Client: What is the target, and where is the site?

Consultant: It is a DUF4367 domain-containing protein from Halobacillus, possibly just one domain of it. The site is a face of beta strands with neighbouring loops. Structures and binding outcomes here are all computed, never measured.

Client: Here is the target: MKKWIVPLLLIVVAGCSSETKASDASTLNDSKVDQLAASLEYDVQLPTKFPFDLERVDADIDSNNQQLNIHISNKKHGVVDVFIVEGPVTYEGASFEDVVTAKGNNISLRTKETNQTARWESKGIHYQVSSLSFEGQTQLSQDQFLSIVDHFE

And the starting minibinder: MKIKIKKIGGNNVLEIDLPKGTPLFDYVKEILEGDIDDKDGLYLVVRFYPDYAKVTVHVRDGKEEDDPNKIPDEFFIAREKLEKLIKQ

The two are predicted to dock like this:
Amino acid sequence: MKKWIVPLLLIVVAGCSSETKASDASTLNDSKVDQLAASLEYDVQLPTKFPFDLERVDADIDSNNQQLNIHISNKKHGVVDVFIVEGPVTYEGASFEDVVTAKGNNISLRTKETNQTARWESKGIHYQVSSLSFEGQTQLSQDQFLSIVDHFE
Amino acid sequence: MKIKIKKIGGNNVLEIDLPKGTPLFDYVKEILEGDIDDKDGLYLVVRFYPDYAKVTVHVRDGKEEDDPNKIPDEFFIAREKLEKLIKQ
């Protein structure tokens, strides 16, 4: 008669530490954006992470020039507007300053009141990101805004 | 001031003439920080989103801006501020 102790086997690991995750609320993971981007005749990078939670995401393509538009909003911070088009492009009007981001990206930046706009080109594709805050909202710092540029993938 | 409604990409937009000497013209000139006094036939295309309006600035000079690589000047504005400027 063998009476040995039960081994406690806590095994477990089977883990499930797989958090099923979930995408973080500050990460862009939107099937419509992905579908629209895939429908373009050119390959694009997309903004993947934001310094705020994404409360609304909308997107469309302007078929006139195959421009991808992405619109993102948050009640606290306002809006971020993104557009992407095959370039090269020219702009009329306002002057921009050359800036290097924290990750070393060279971009053109303009700031007017609560509007910040960044423009750059990569592999023949033109990118613009703008942020705007309205009354009662908290404007992104320049570092927060430029972090959006640094997370295009 | 003449206003038209158009559809672009399945969305309604407003097309608004921008005659010199109006409060809306003066606002556009200030916001863009550009020299637009020499241009005739300016008009705006306004696209509304839930939280704001996106406005692009165009010229009717017979050379329609059909170049897909020439991007018009643009700005963003709260909807009610734009409505006030239009009503003057």
């Amino acid at each position: 008669m063998k009476k040995w102790i039960v081994p406690l086997l806590l095994i477990v690991v089977a883990g499930c530490s797989s958090e099923t995750k979930a995408s973080d609320a500050s990460t862009l993971n939107d099937s419509k954006v992905d579908q629209l981007a895939a429908s373009l005749e050119y390959d694009v990078q997309l903004p993947t992470k934001f310094p705020f939670d994404l409360e609304r995401v909308d997107a469309d393509i302007d078929s006139n020039n195959q421009q991808l538009n992405i619109h993102i909003s948050n009640k606290k911070h306002g809006v971020v507007d993104v557009f992407i088009v095959e370039g090269p492009v020219t702009y009329e009007g306002a002057s921009f300053e050359d800036v290097v981001t924290a990750k070393g990206n060279n971009i053109s930046l303009r700031t007017k009141e609560t509007n910040q706009t960044a423009r750059w080109e990569s592999k023949g594709i033109h990118y613009q990101v703008s942020s705007l805050s309205f009354e009662g909202q908290t404007q992104l710092s320049q570092d927060q805004f430029l972090s959006i540029v640094d997370h295009f993938e | 001031m003449k206003i038209k409604i158009k559809k672009i990409g399945g969305n309604n937009v407003l097309e608004i003439d921008l005659p010199k000497g109006t409060p809306l013209f003066d606002y556009v000139k200030e916001i863009l920080e550009g020299d637009i006094d020499d241009k005739d036939g300016l008009y705006l295309v306004v696209r509304f989103y839930p939280d704001y309006a996106k406005v692009t600035v165009h010229v009717r000079d017979g050379k329609e801006e059909d170049d897909p690589n020439k991007i018009p000047d643009e700005f963003f504005i709260a909807r009610e501020k734009l409505e006030k400027l239009i009503k003057q």

The first trial changes the binder with Tyr49Phe and Asp73Ala. What happens?

Consultant: It ranks better and becomes the parent sequence. In strand 3, Phe49 still rests against target His71, minus the hydrogen bond. In strand 5, Ala73 trades a hydrogen bond to target Gly93's backbone for contact with Glu92. Neither bond seems essential.

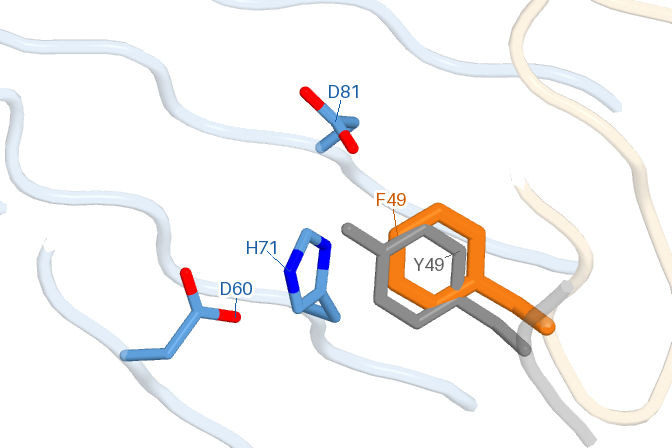
Tyr49Phe near target Asp60, His71 and Asp81, with the old side chain gray, the new orange and target residues blue. The close-ups each come from a single predicted structure, whose polar contacts are dashed; the text follows the consensus of the predictions, so the two can differ.

Client: What about Phe49Tyr with Pro72Tyr?

Consultant: That comes out behind in the prediction, so the parent sequence stays. Tyr49 keeps the contact with target His71, and Tyr72 in strand 5 makes backbone hydrogen bonds to target Glu92 and Gly93. However, the binder shifts and loses contacts with target Arg110 and Lys112, perhaps offsetting that gain.

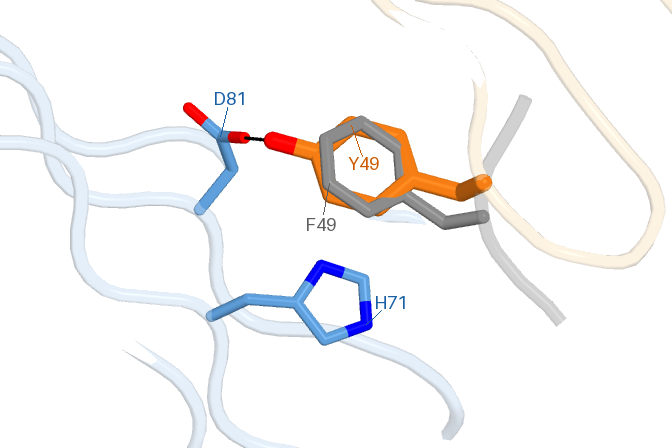
Phe49Tyr beside target His71 and Asp81.

Client: And Leu32Phe, Phe49Ile and Pro68Glu?

Consultant: They rank far worse and are dropped. Ile49 still meets target His71, while loop positions 32 and 68 lose only faint contacts. Binder Glu33's salt bridge to target Arg110 also goes, but the contacts hardly explain so large a fall.

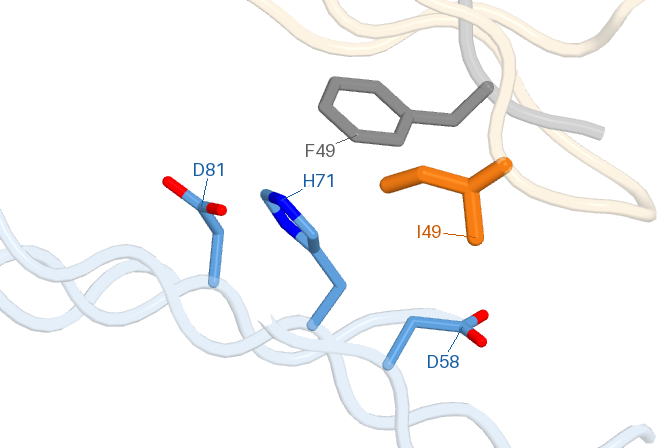
Phe49Ile near target Asp58, His71 and Asp81.

Client: How do Ile31Val, Asn69Gln and Pro72Tyr fare?

Consultant: They are expected to enhance affinity, and all carry forward. Helix residue 31 loses its contacts as the binder shifts. Loop residue 69 keeps its backbone bond to target Thr90, but the longer glutamine also lies against Val85 and Val89 and hydrogen-bonds to Asn65 and the Glu86 and Pro88 backbones. Tyr72 pairs backbones with target Gly93 and Ala94. Since Tyr72 also appeared in a losing trial, Gln69 is a plausible contributor, though not isolated.

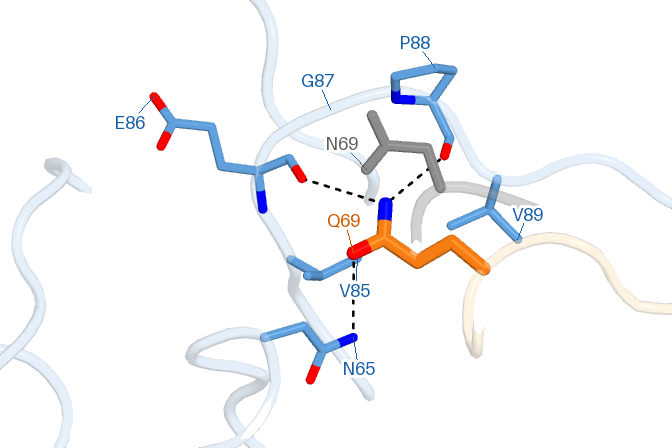
Asn69Gln among target Asn65, Val85, Glu86, Pro88 and Val89.

Client: What follows from Glu74Gln and Ile77Thr?

Consultant: The pair ranks far worse, with no reliably predicted binding arrangement, and is discarded. In strand 5, Glu74 hydrogen-bonds to target Tyr91 and Gln128, whereas Ile77 only grazes Phe134. Losing the carboxylate may matter, or threonine may unsettle the binder's fold.

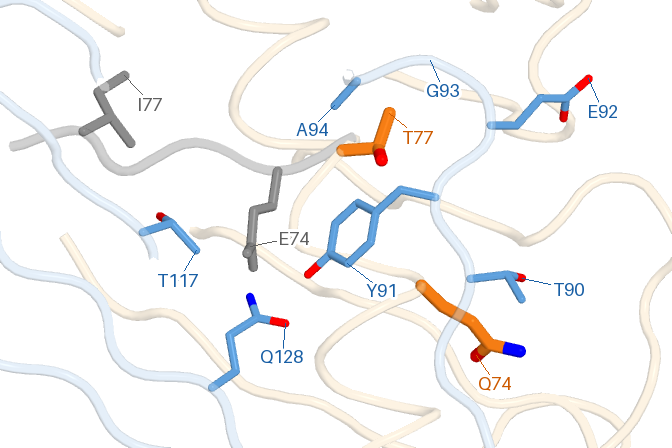
Glu74Gln and Ile77Thr, laid onto the earlier design's position, near target Tyr91, Thr117 and Gln128.

Client: And Glu33Asp alone?

Consultant: It ranks about level, so the parent sequence stands. The shorter acid in this loop keeps the salt bridge to target Lys112, suggesting either length serves.

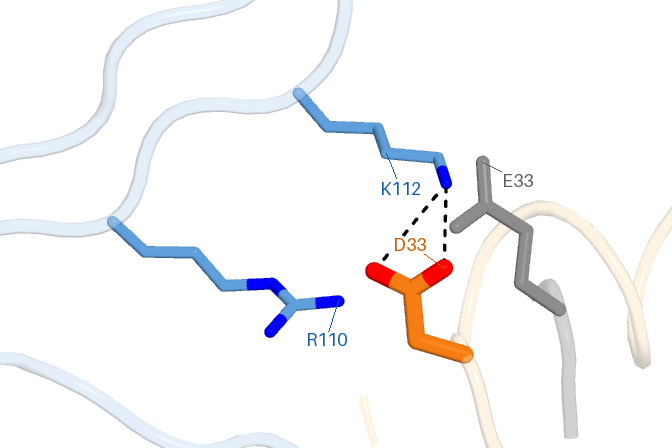
Glu33Asp beside target Arg110 and Lys112.

Client: What about Phe49Tyr, Ala73Asp and Ala78Asn?

Consultant: This comes out ahead in the prediction and becomes the parent sequence. Tyr49 stays against target His71, and Asn78 loses a marginal contact with Phe134. Asp73, replacing a scarcely engaged alanine, touches target Ala94 and forms a salt bridge with Arg110. That bridge is absent from the starting design, so aspartate's value may depend on how the binder sits.

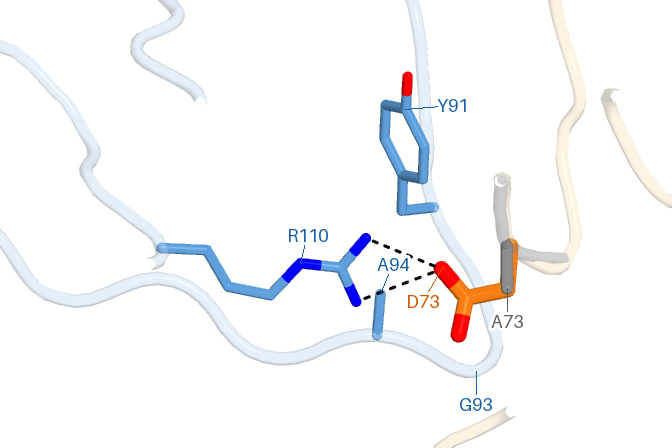
Ala73Asp near target Tyr91, Gly93, Ala94 and Arg110.

Client: How about Glu33Gln, Pro50Ile and Lys54Glu?

Consultant: Together they are expected to reduce affinity, and none is kept. Gln33 loses a salt bridge to target Arg110 and a hydrogen bond to Ser95's backbone. Ile50 touches target Arg56 as proline did. In strand 4, Glu54 turns a salt bridge with target Asp81 into a probably repulsive meeting of acids.

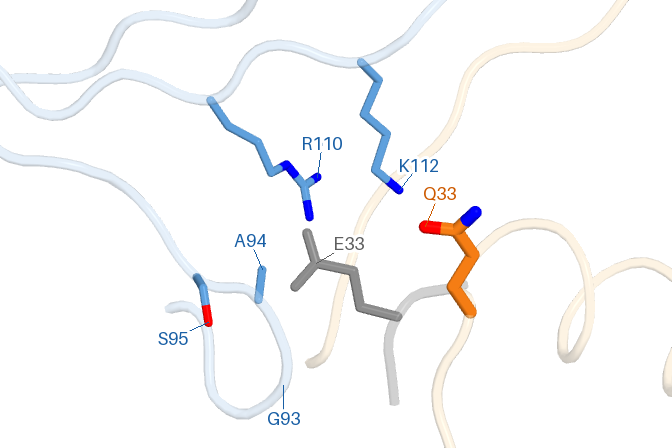
Glu33Gln near target Ser95, Arg110 and Lys112.

Client: And Arg47Lys, Gln69Leu and Asp73Gly?

Consultant: That trial ranks far worse and is set aside. The binder shifts, and position 47's salt bridge moves from target Asp62 to Asp60. Leu69 retains only the backbone bond to target Thr90, and Gly73 cannot bridge to Arg110. The lost polar contacts may share the blame.

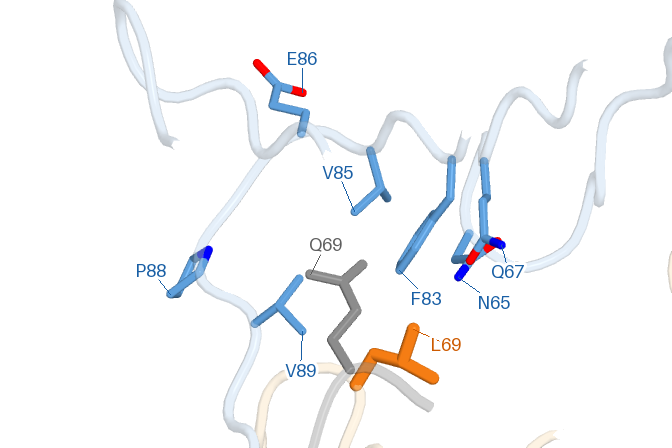
Gln69Leu near target Asn65, Val85, Glu86, Pro88 and Val89.

Client: What does Asp66Ile do?

Consultant: It ranks better and joins the parent sequence. Neither residue at this loop position contacts the target consistently. Binder Ile8 gains contacts with target Asp60 and Asp62, so the effect may be indirect, but its cause is unclear.

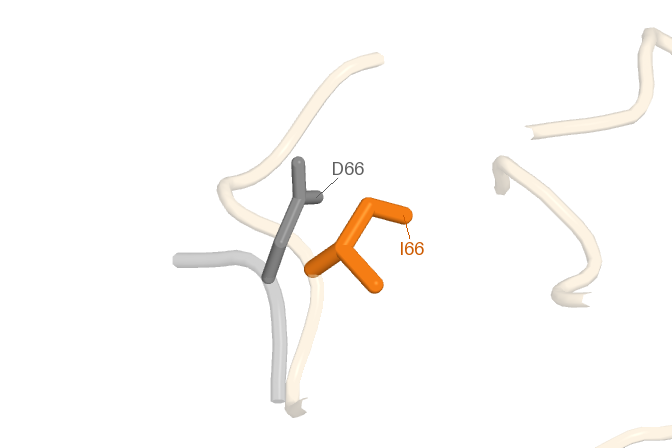
Asp66Ile, with no target residue close enough to draw.

Client: And Ile8Val with Pro50Phe?

Consultant: Predicted affinity is essentially unchanged, and neither is adopted. In strand 1, Val8 preserves the contacts with target Asp60 and Asp62. Phe50 spreads over target Arg56, His71 and Ser73, where proline only brushed Arg56, but binder Tyr52 loses contact with target Leu132, possibly cancelling the gain.

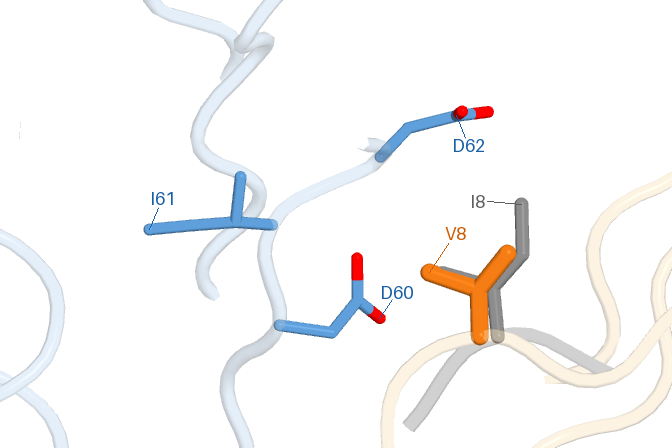
Ile8Val beside target Asp60, Ile61 and Asp62.

Client: What about Ile8Lys, Gln69Ile and Tyr72Phe?

Consultant: They come out far behind in the prediction and are left out. Lys8 scarcely reaches target Asp62, despite the opposite charge, while Phe72 sits much as tyrosine did. Ile69 still lies against target Val85 and Val89 but loses the hydrogen bonds to Asn65 and Glu86, hinting that hydrophobic contact alone is insufficient there.

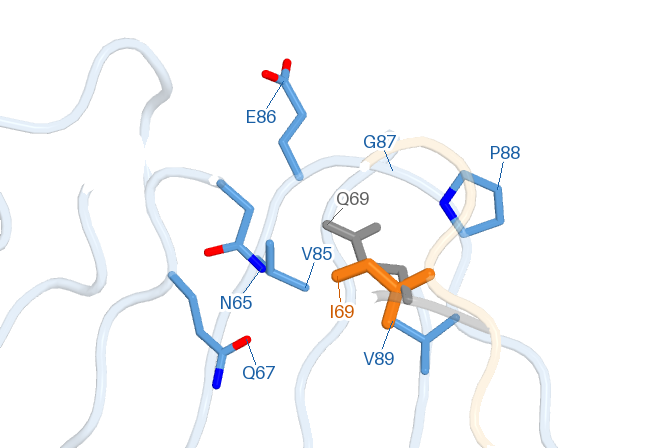
Gln69Ile near target Asn65, Val85, Glu86 and Val89.

Client: How do Pro68Met, Gln69Asn and Phe76Ile compare?

Consultant: They rank worse, so the parent sequence holds. Met68 adds target Asn64 to its contact with Asn65, and Asn69 here keeps glutamine's partners. In strand 5, Ile76 touches only target Leu132, whereas the broad phenyl ring also covers Asp81 and Ser130. That lost coverage is a plausible cause.

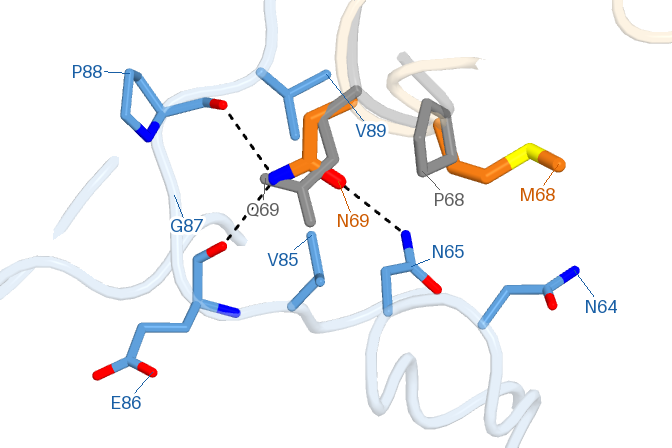
Gln69Asn and Pro68Met near target Asn64, Asn65, Val85 and Val89.

Client: And Gly34Ile, Tyr52Pro and Phe76Pro?

Consultant: These rank far worse and are dropped, with no dependable placement on the target. Gly34 has no lasting contact, but Tyr52 in strand 4 hydrogen-bonds to target His71 and Asp81 and lies against Val79, Leu132 and Phe134. The prolines remove both aromatic rings and, lacking backbone NH groups, probably disrupt the strands.

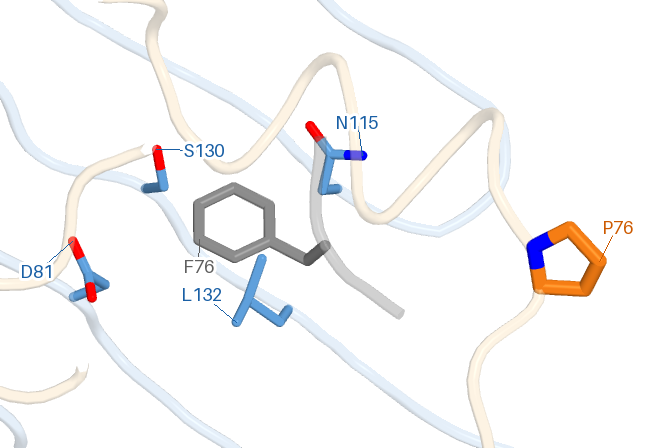
Phe76Pro, laid onto the earlier design's position, near target Asp81, Ser130 and Leu132.

Client: What about Lys54Glu, Glu74Arg and Phe76Tyr?

Consultant: The prediction puts them behind, and they are not kept. Glu54 again faces target Asp81 with like charge. Arg74 touches target Phe83 but gives up the hydrogen bonds to Tyr91 and Gln128. Tyr76 hydrogen-bonds to target Asp81 and keeps Leu132, which apparently cannot compensate.

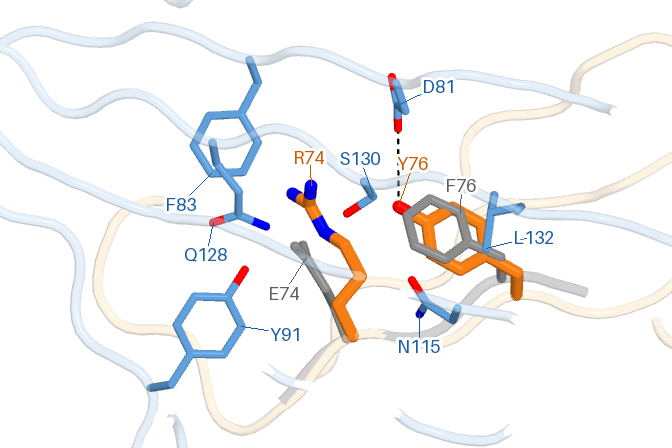
Phe76Tyr and Glu74Arg near target Asp81, Phe83, Tyr91, Gln128 and Leu132.

Client: Which design is best overall?

Consultant: The parent sequence carrying Ile31Val, Asp66Ile, Asn69Gln, Pro72Tyr and Ala78Asn. It ranks far better than the start, with a confidently predicted interface.

Its sequence is: MKIKIKKIGGNNVLEIDLPKGTPLFDYVKEVLEGDIDDKDGLYLVVRFYPDYAKVTVHVRDGKEEIDPQKIYDEFFINREKLEKLIKQ

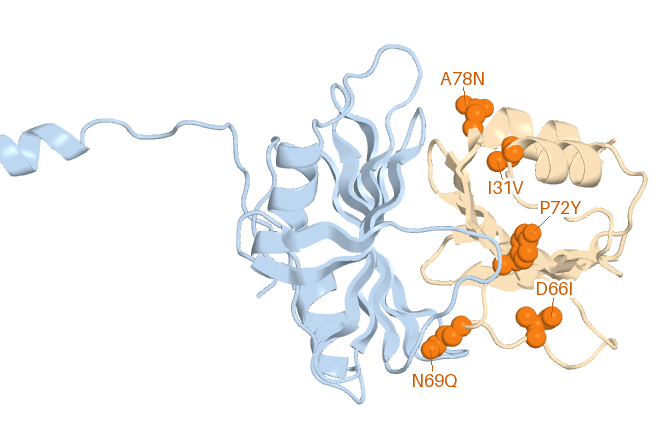
The final complex, with the target pale blue, the binder pale orange and side chains differing from the start as orange spheres.

Client: So what does this target want from a binder?

Consultant: The predictions favor backbone pairing between binder residues 69 to 72 and the target's Thr90 to Gly93 loop, with glutamine at 69 supplying both hydrogen bonds and packing. They favor aromatic rings at binder 49, 52 and 76, covering the face around target His71 and Leu132. Among the binder's charges, they favor Arg47 and Lys54 opposite target Asp62 and Asp81, Asp73 opposite Arg110, and Glu74 bonding to Tyr91 and Gln128. Most of this is inferred from grouped changes. On that evidence, avoid an acid at 54, leucine or isoleucine at 69, losing the acid at 74, and prolines at 52 and 76.